Edits to a nanobody designed against UPF0102 protein H9943_09415

The target is UPF0102 protein H9943_09415 from Oscillospiraceae.

Target sequence: MDARTLGAYGESLAAAYYRKQGFEIITANYRTRMGEVDLIVSNGKLLIFVEVKARSRGALAPGRCAVTKSKQRRVIAAAKAYLASHPEWDCAMRFDVYEVTQRGMDYEEICIENAFMV

Starting nanobody, numbered sequentially: QVQLQESGGGLVQAGGSLRLSCAASGTIFSIYIWGWYRQAPGKQREWVAGINALGITRYADFVKGRFTISRDNAKNTVFLQMNSLKPEDTAVYYCNRRASPRGEADDPWGKGTQVTVSS

Predicted structure:
Amino acid sequence: MDARTLGAYGESLAAAYYRKQGFEIITANYRTRMGEVDLIVSNGKLLIFVEVKARSRGALAPGRCAVTKSKQRRVIAAAKAYLASHPEWDCAMRFDVYEVTQRGMDYEEICIENAFMV
Amino acid sequence: QVQLQESGGGLVQAGGSLRLSCAASGTIFSIYIWGWYRQAPGKQREWVAGINALGITRYADFVKGRFTISRDNAKNTVFLQMNSLKPEDTAVYYCNRRASPRGEADDPWGKGTQVTVSS
Repeated sequence: MDARTLGAYGESLAAAYYRKQGFEIITANYRTRMGEVDLIVSNGKLLIFVEVKARSRGALAPGRCAVTKSKQRRVIAAAKAYLASHPEWDCAMRFDVYEVTQRGMDYEEICIENAFMV
Repeated sequence: QVQLQESGGGLVQAGGSLRLSCAASGTIFSIYIWGWYRQAPGKQREWVAGINALGITRYADFVKGRFTISRDNAKNTVFLQMNSLKPEDTAVYYCNRRASPRGEADDPWGKGTQVTVSS
């Protein structure tokens, strides 16, 4: 599976995971000039900004692969832009990383809750 | 399970400054809105300031630029820098968290920290 297809599939897997946890997908692939975020989900009380990382290989995923500081700033900027346009969502907020690792024909999924903070 | 410990209060002359701290445990500090509240004798507790998970701050009208709320997510601590203090700022100050700016605090209140401003 090429990287573009794996990325799109990883986002689908993440969306399914959050739906099972009782969240609704508010928007996907939210982009602004200052930043972007792959998924925004909510259960009415908590708003989660999700960065999806999809990769293919390795017996183990690289340890918890921290999102770079530069990427964190872009996700935070996207969150601020979203809140400016949707002030009703000034509530509890969390930043998650959802890792998808392709191992041959199988996928391993890891949700890293509260992966970074402002 | 949430435990809140306020500190930094004391006796200060009008025009002086104090820095309050609130350490929180038993919760995921970083995701919530944190706020400062105060209660003078014989009055209802009132909201003073709030700061959300993105670091955006809000203040009650009576603050008028004199106080600054901040947070340190790594230390699970919220702060209130209080400048240009007036006798009417005399109160016990409390912290708490909220899911929204208008939501009621769900956690038990801490003991608070006394601020006394003399003329």

All structures and binding effects described here come from computation, not measurement.

1. The first round changes binder Trp34 to Tyr, at a CDR1 position with no stable target contact. The variant is assessed, and the predicted verdict is beneficial, making it the running best. Tyr34 makes no stable contact either, so the contacts do not explain the gain.

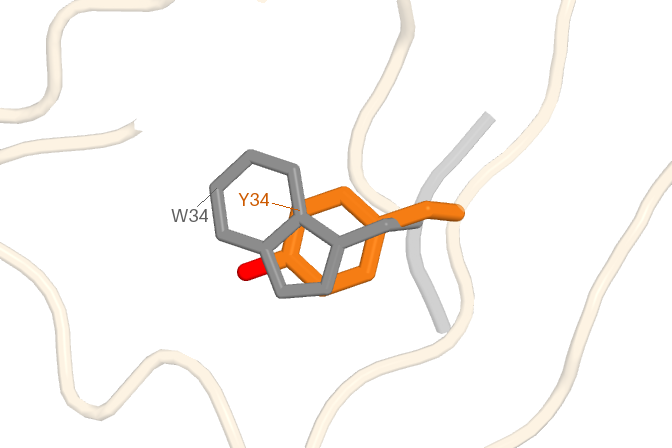
Trp34 to Tyr, with old side chain gray and new orange; target residues, blue in close-ups, are too distant to appear. Each close-up shows one of several predicted models, with close polar atoms joined by dashes; only those that persist from model to model count as bonds in the text.

2. The edits are Asn52 to Tyr in CDR2 and Ser100 to Met in CDR3. Asn52 hydrogen-bonds to and rests against target Asp90, while Ser100 grazes target Asp90 and Cys91. Predicted affinity is greatly reduced, and both edits are dropped. No reliable pose emerges; possibly the larger side chains cannot fit beside this target loop.

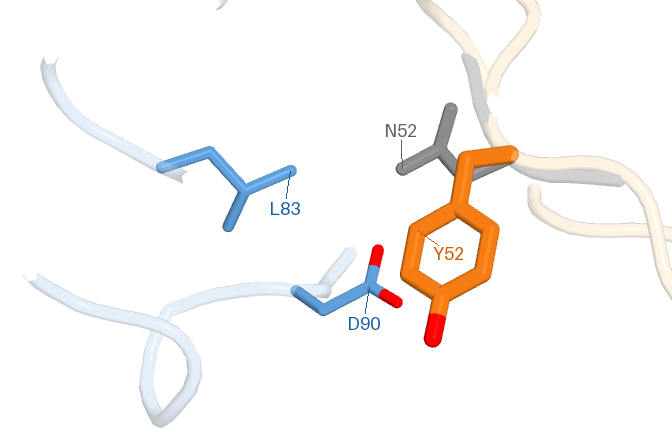
Asn52 to Tyr, overlaid on the earlier pose, with target Leu83 and Asp90.

3. CDR2 receives Ala53 to Val and Leu54 to Ala. Ala53 touches target Met93, and Leu54 sits among target Ala79, Lys80, Leu83, Met93 and Phe95. In summary, the pair is a large predicted setback and is discarded. The variant cannot be placed with confidence. Shortening leucine may empty a largely hydrophobic pocket between helix and strand, although valine could also contribute.

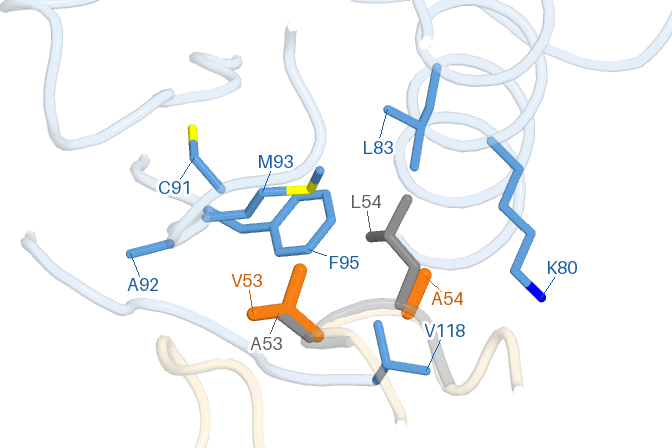
Ala53 to Val and Leu54 to Ala, overlaid on the earlier pose, with target Leu83, Met93 and Phe95.

4. Pro101 to Ala replaces a CDR3 residue lying against target Asp90. The edit is expected to leave the nanobody binding far less tightly, so proline stays. Ala101 scarcely reaches Asp90, and two hydrogen bonds disappear: binder Asn52 with target Asp90, and the backbone bond of binder Ala99 with target Ala92. In this design, proline's rigidity may hold CDR3 in position.

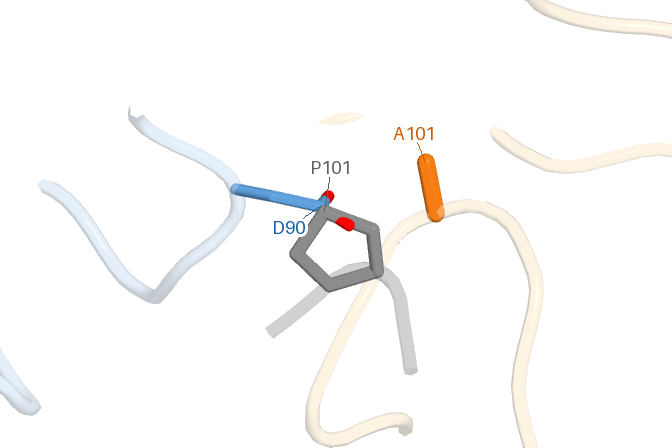
Pro101 to Ala beside target Asp90.

5. Ile28 to Leu in CDR1 accompanies Ser100 to Trp. Ile28 brushes target Asn114, as Ser100 does target Asp90 and Cys91. The computed verdict is strongly detrimental, and neither is kept. Leu28 remains peripheral, while Trp100 leans on Asp90. Despite added packing elsewhere, binder Asn52 and Ala99 lose their hydrogen bonds, suggesting that the bulky indole displaces its neighbours.

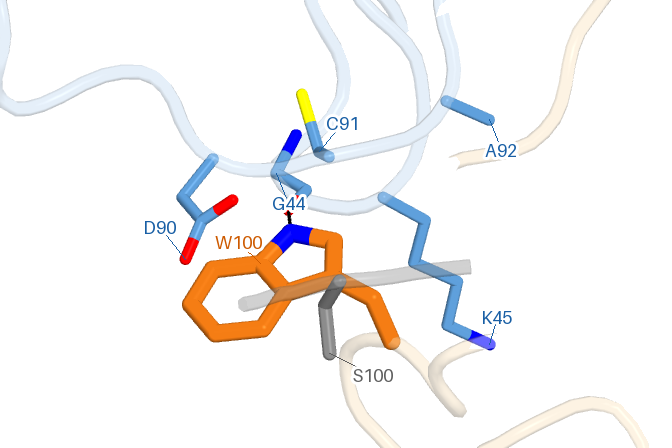
Ser100 to Trp, with the earlier binder overlaid on the new pose, near target Lys45, Asp90 and Cys91.

6. CDR1 receives Ile31 to Trp and Ile33 to Tyr. Ile31 shares a backbone hydrogen bond with target Met93 and contacts target Met93 and Arg94; Ile33 touches target Cys91. Modelled affinity falls sharply, and the running best stands. No dependable pose is found, perhaps because two aromatic side chains keep the backbones apart.

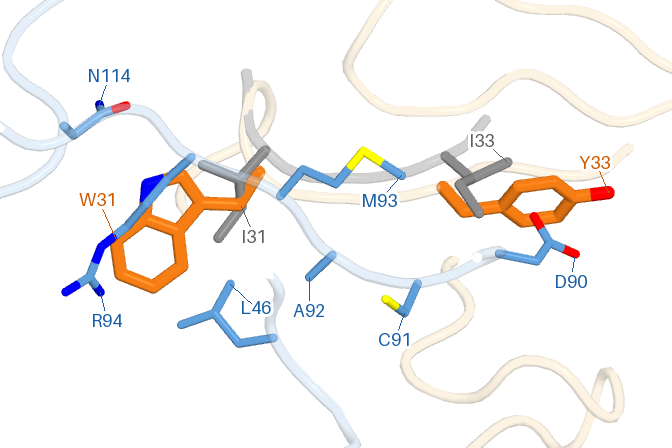
Ile31 to Trp and Ile33 to Tyr with target Cys91, Met93 and Arg94.

7. This round combines Ile31 to Met and Tyr32 to Met. Ile31 lies along target Met93 and Arg94, and Tyr32 against target Ala92. The result is a large predicted setback, and both revert. The pose shifts: Met31 keeps the backbone bond but contacts target Met93, Phe95 and Met117, while Met32 hardly meets Ala92. Binder Asn52 and Ala99 lose their hydrogen bonds. Flexible methionines may position CDR1 less precisely.

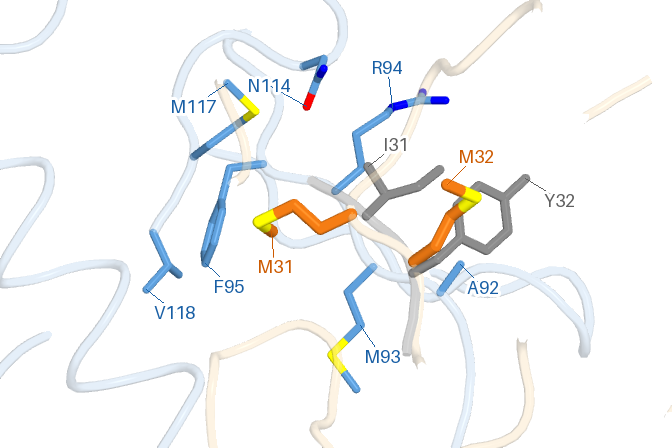
Ile31 to Met and Tyr32 to Met with target Ala92, Met93, Phe95 and Met117.

8. Ile31 to Val and Leu54 to Ser alter the residues on the target's Met93 strand and in its adjoining pocket, respectively. The model suggests much weaker binding, and the pair is dropped. No trustworthy pose results. Small, polar serine probably suits the pocket poorly, and valine also offers less packing surface.

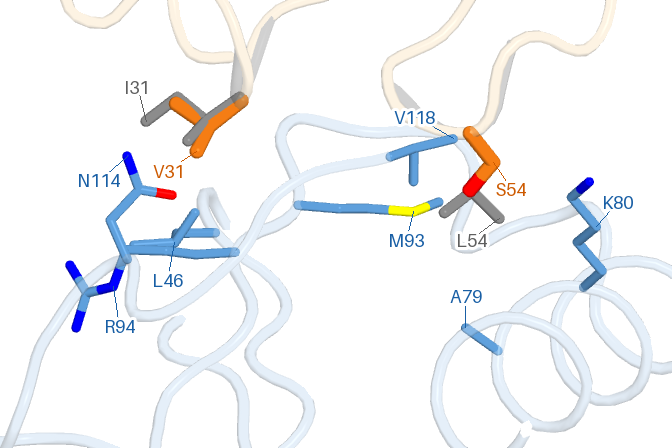
Ile31 to Val and Leu54 to Ser, overlaid on the earlier pose, with target Ala79, Lys80, Met93 and Arg94.

9. The edits are Ser30 to Asn in CDR1 and Ala99 to Thr in CDR3. Ser30 touches target Met117, and Ala99 pairs with the backbone of target Ala92. The variant is judged beneficial in prediction and becomes the running best. Both contacts persist, while Asn30 hydrogen-bonds to target Asn114 and Thr99 meets target Lys45. The extra reach of either side chain could account for the gain.

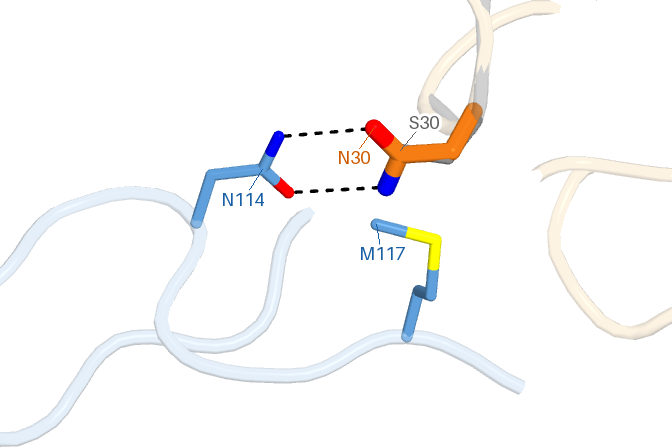
Ser30 to Asn with target Asn114 and Met117.

10. Ile28 to Asp is paired with Gly55 to Asp in CDR2. Ile28 only skims target Asn114, and Gly55 has no stable contact. Predicted affinity improves, and both edits join the running best. Asp28 hydrogen-bonds to Asn114 and Asp55 rests on target Val118, although binder Tyr32 and Thr99 lose their packing. A carboxylate plausibly suits the Asn114 amide better than a hydrocarbon does, but either edit may be responsible.

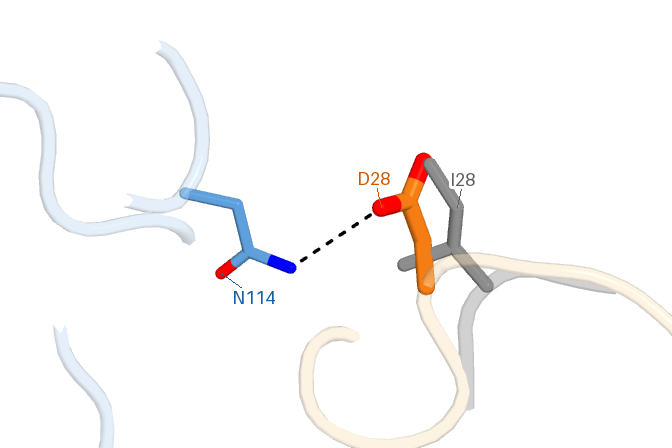
Ile28 to Asp beside target Asn114.

11. Asn52 to Lys and Asp55 to Asn replace the partners of target Asp90 and Val118, respectively. Overall, this is a large computed setback, and neither is retained. Lys52 forms a salt bridge with Asp90, but binder Arg58 loses its own, and Asn55 scarcely touches Val118. Lysine may simply compete for a charge that is already paired.

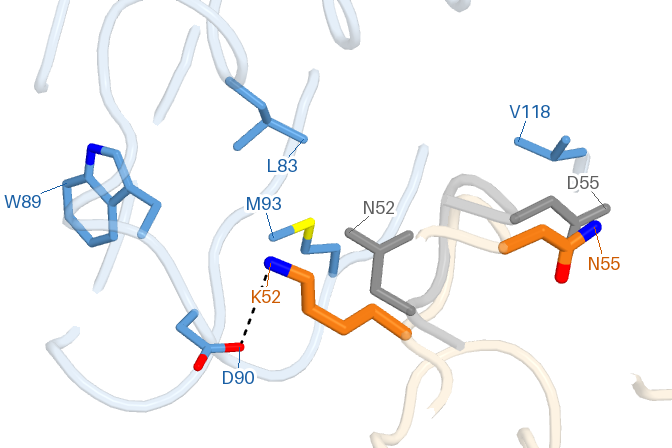
Asn52 to Lys and Asp55 to Asn with target Asp90 and Val118.

12. Ile33 to Tyr and Asp55 to Phe change the residues against target Cys91 and Val118, respectively. The nanobody is expected to bind less tightly, so the running best stands. Phe55 still touches Val118, while Tyr33 lies against target Trp89 and Asp90. Binder Asn52 switches its hydrogen bond to the Trp89 backbone, and binder Arg58 loses its salt bridge. The new packing apparently fails to repay the lost bonds to Asp90.

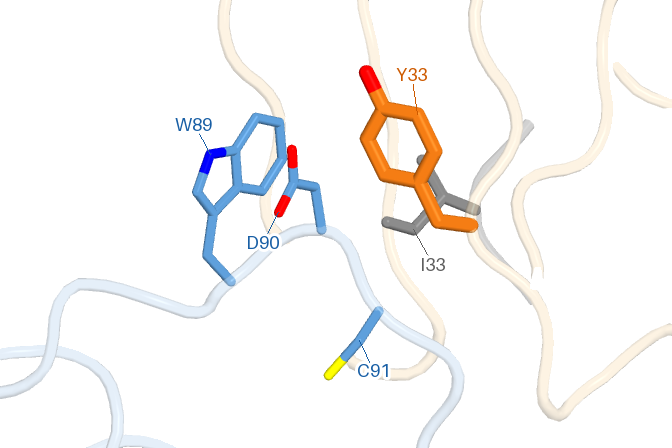
Ile33 to Tyr with target Trp89, Asp90 and Cys91.

13. This round makes Ala53 to Val, against target Met93, and Pro101 to Gly, against target Asp90. The predicted verdict is strongly detrimental, and both revert. Val53 adds contact with target Ala92 and Gly101 bonds to the Asp90 backbone, but binder Asn52 loses its hydrogen bond and binder Asp55 its packing. Branched valine may push CDR2 out of place, while glycine may loosen CDR3.

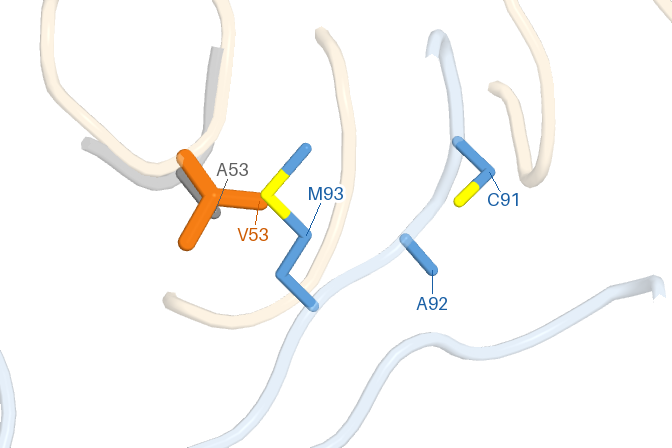
Ala53 to Val with target Cys91, Ala92 and Met93.

14. Pro101 to Ala recurs on the current running best, where proline still touches target Asp90. Computed affinity is essentially unchanged, and proline is retained. Ala101 keeps that contact and adds a backbone hydrogen bond to Asp90. The contrast with round 4 suggests that the edits adopted since then make proline's rigidity less important.

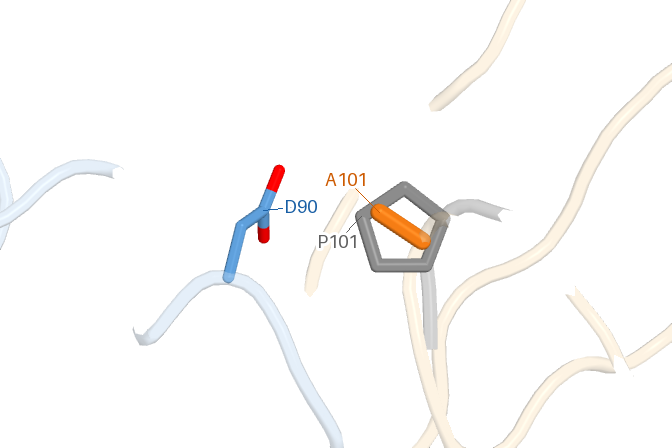
Pro101 to Ala with target Asp90.

15. Leu54 to Phe changes the residue enclosed by target Ala79, Lys80, Leu83, Met93 and Phe95. It amounts to a large predicted setback, so leucine stays. Phe54 keeps these neighbours and also reaches target Phe49 and Val118, but binder Asn52 loses its hydrogen bond, and binder Ala53 and Asp55 their packing. The ring probably fits only by displacing the surrounding loop.

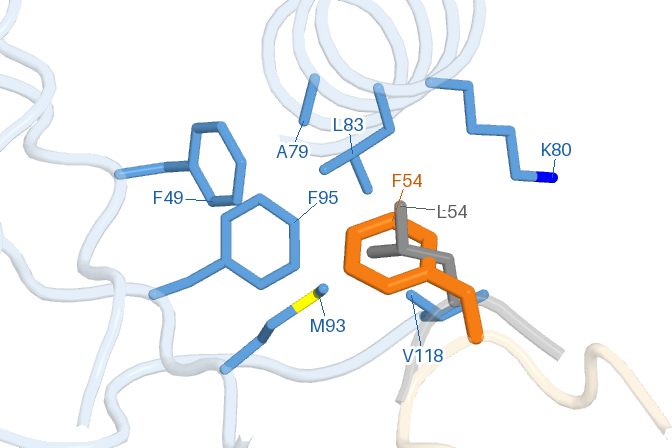
Leu54 to Phe among target Phe49, Ala79, Leu83, Met93, Phe95 and Val118.

16. CDR1 receives Asn30 to Gly and Ile31 to Met. Asn30 engages target Asn114 and Met117, and Ile31 target Met93 and Arg94. Binding is predicted to be far looser, and the pair is discarded. Gly30 lacks the hydrogen bond and only grazes Met117. Met31 keeps its backbone bond and contacts target Leu46 and Arg94, while binder Asn52 loses its bond to target Asp90. Removing the amide at position 30 may cost CDR1 an anchor.

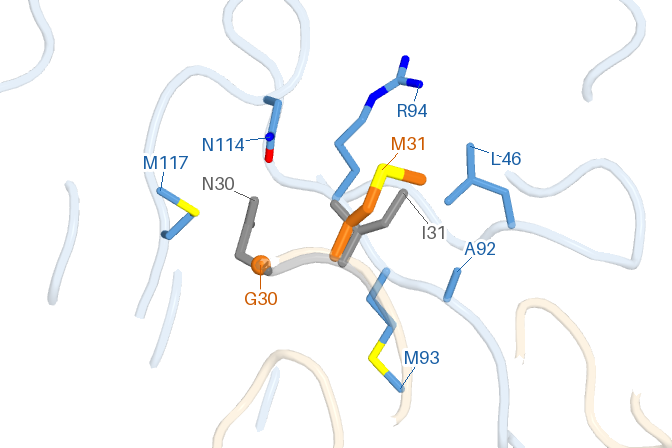
Asn30 to Gly and Ile31 to Met with target Leu46, Arg94, Asn114 and Met117.

17. Ile31 to Met now accompanies Ser100 to Ala. Ile31 lies on target Met93 and Arg94, and Ser100 brushes target Asp90 and Cys91. The modelled verdict is detrimental, and neither is kept. Met31 preserves its contacts and adds target Leu46 and Asn114, while Ala100 stays marginal. The contacts do not explain the loss, though methionine's flexibility may carry a cost.

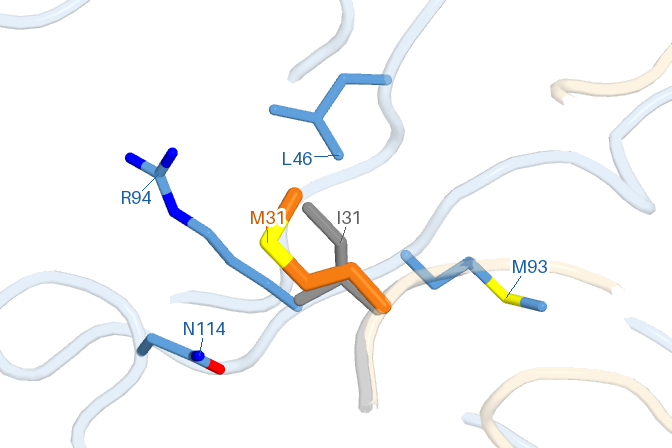
Ile31 to Met with target Leu46, Met93, Arg94 and Asn114.

18. The edits are Tyr32 to Gln and Ala53 to Gly. Tyr32 now only skims target Ala92, and Ala53 rests on target Met93. Predicted affinity drops steeply, and both revert. Gln32 remains marginal and Gly53 leaves Met93. New packing appears elsewhere, but binder Asp28 and Asn52 lose their hydrogen bonds. Alanine's methyl group may help seat CDR2, and tyrosine may support CDR1.

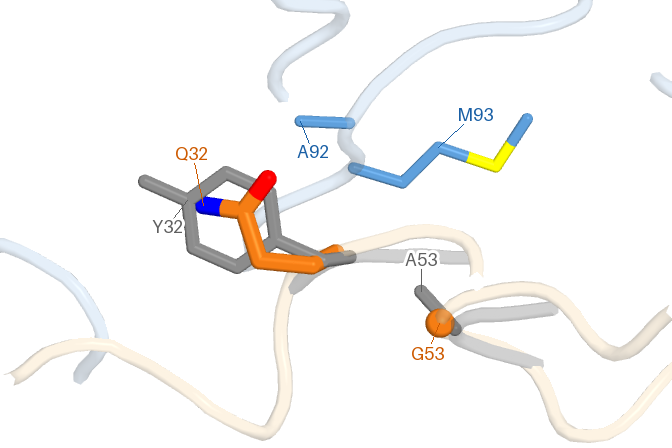
Tyr32 to Gln and Ala53 to Gly with target Ala92 and Met93.

19. Ile33 to Ala is combined with Ser100 to Gly. Ile33 sits against target Cys91, while Ser100 lightly touches target Asp90 and Cys91. In sum, the prediction is a large setback, and the running best stands. Both new residues make only glancing contact. Binder Arg98 gains a salt bridge to Asp90, but binder Asp28 and Asn52 lose their hydrogen bonds. Smaller side chains may let the loops slip.

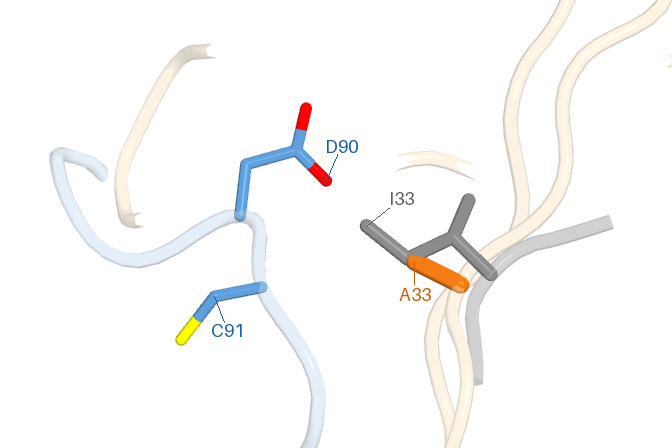
Ile33 to Ala with target Asp90 and Cys91.

The overall best design is that of round 10, carrying Ile28 to Asp, Ser30 to Asn, Trp34 to Tyr, Gly55 to Asp and Ala99 to Thr. It is predicted to bind far better than the starting nanobody, and its interface is modelled with confidence.

Final nanobody: QVQLQESGGGLVQAGGSLRLSCAASGTDFNIYIYGWYRQAPGKQREWVAGINALDITRYADFVKGRFTISRDNAKNTVFLQMNSLKPEDTAVYYCNRRTSPRGEADDPWGKGTQVTVSS

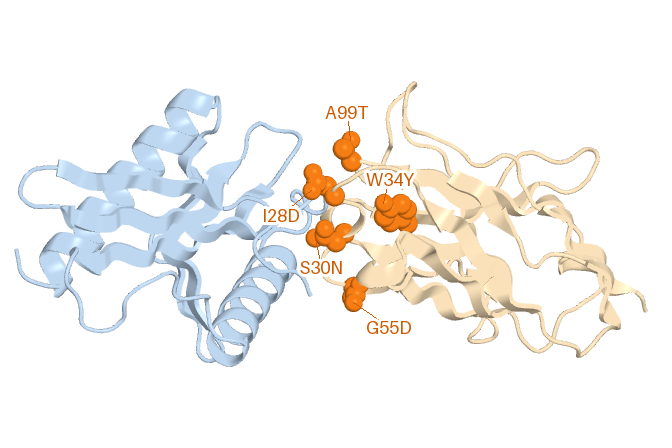
The final complex, with target pale blue, binder pale orange and side chains that differ from the start as orange spheres.

The predictions favor a binder that pairs its backbone with target Ala92 and Met93 through positions 99 and 31, and fills the neighbouring pocket with leucine at 54. Around these, they favor closely fitted aliphatic side chains: isoleucine at 31 and 33, and alanine at 53. Target Asp90 is best served by binder Asn52 and Arg58, with Pro101 alongside, although alanine is tolerated at 101 in the final design. At the edge, binder Asp28 and Asn30 supply hydrogen bonds to target Asn114, and binder Asp55 contacts target Val118, though none of these three edits is tested alone. The predictions disfavor a larger residue at 54 and, on the evidence of paired edits, a smaller one there, methionine at 31, resizing at 33 or 53, and bulk beside target Asp90. Added contacts are not expected to help when they cost the hydrogen bond between binder Asn52 and target Asp90.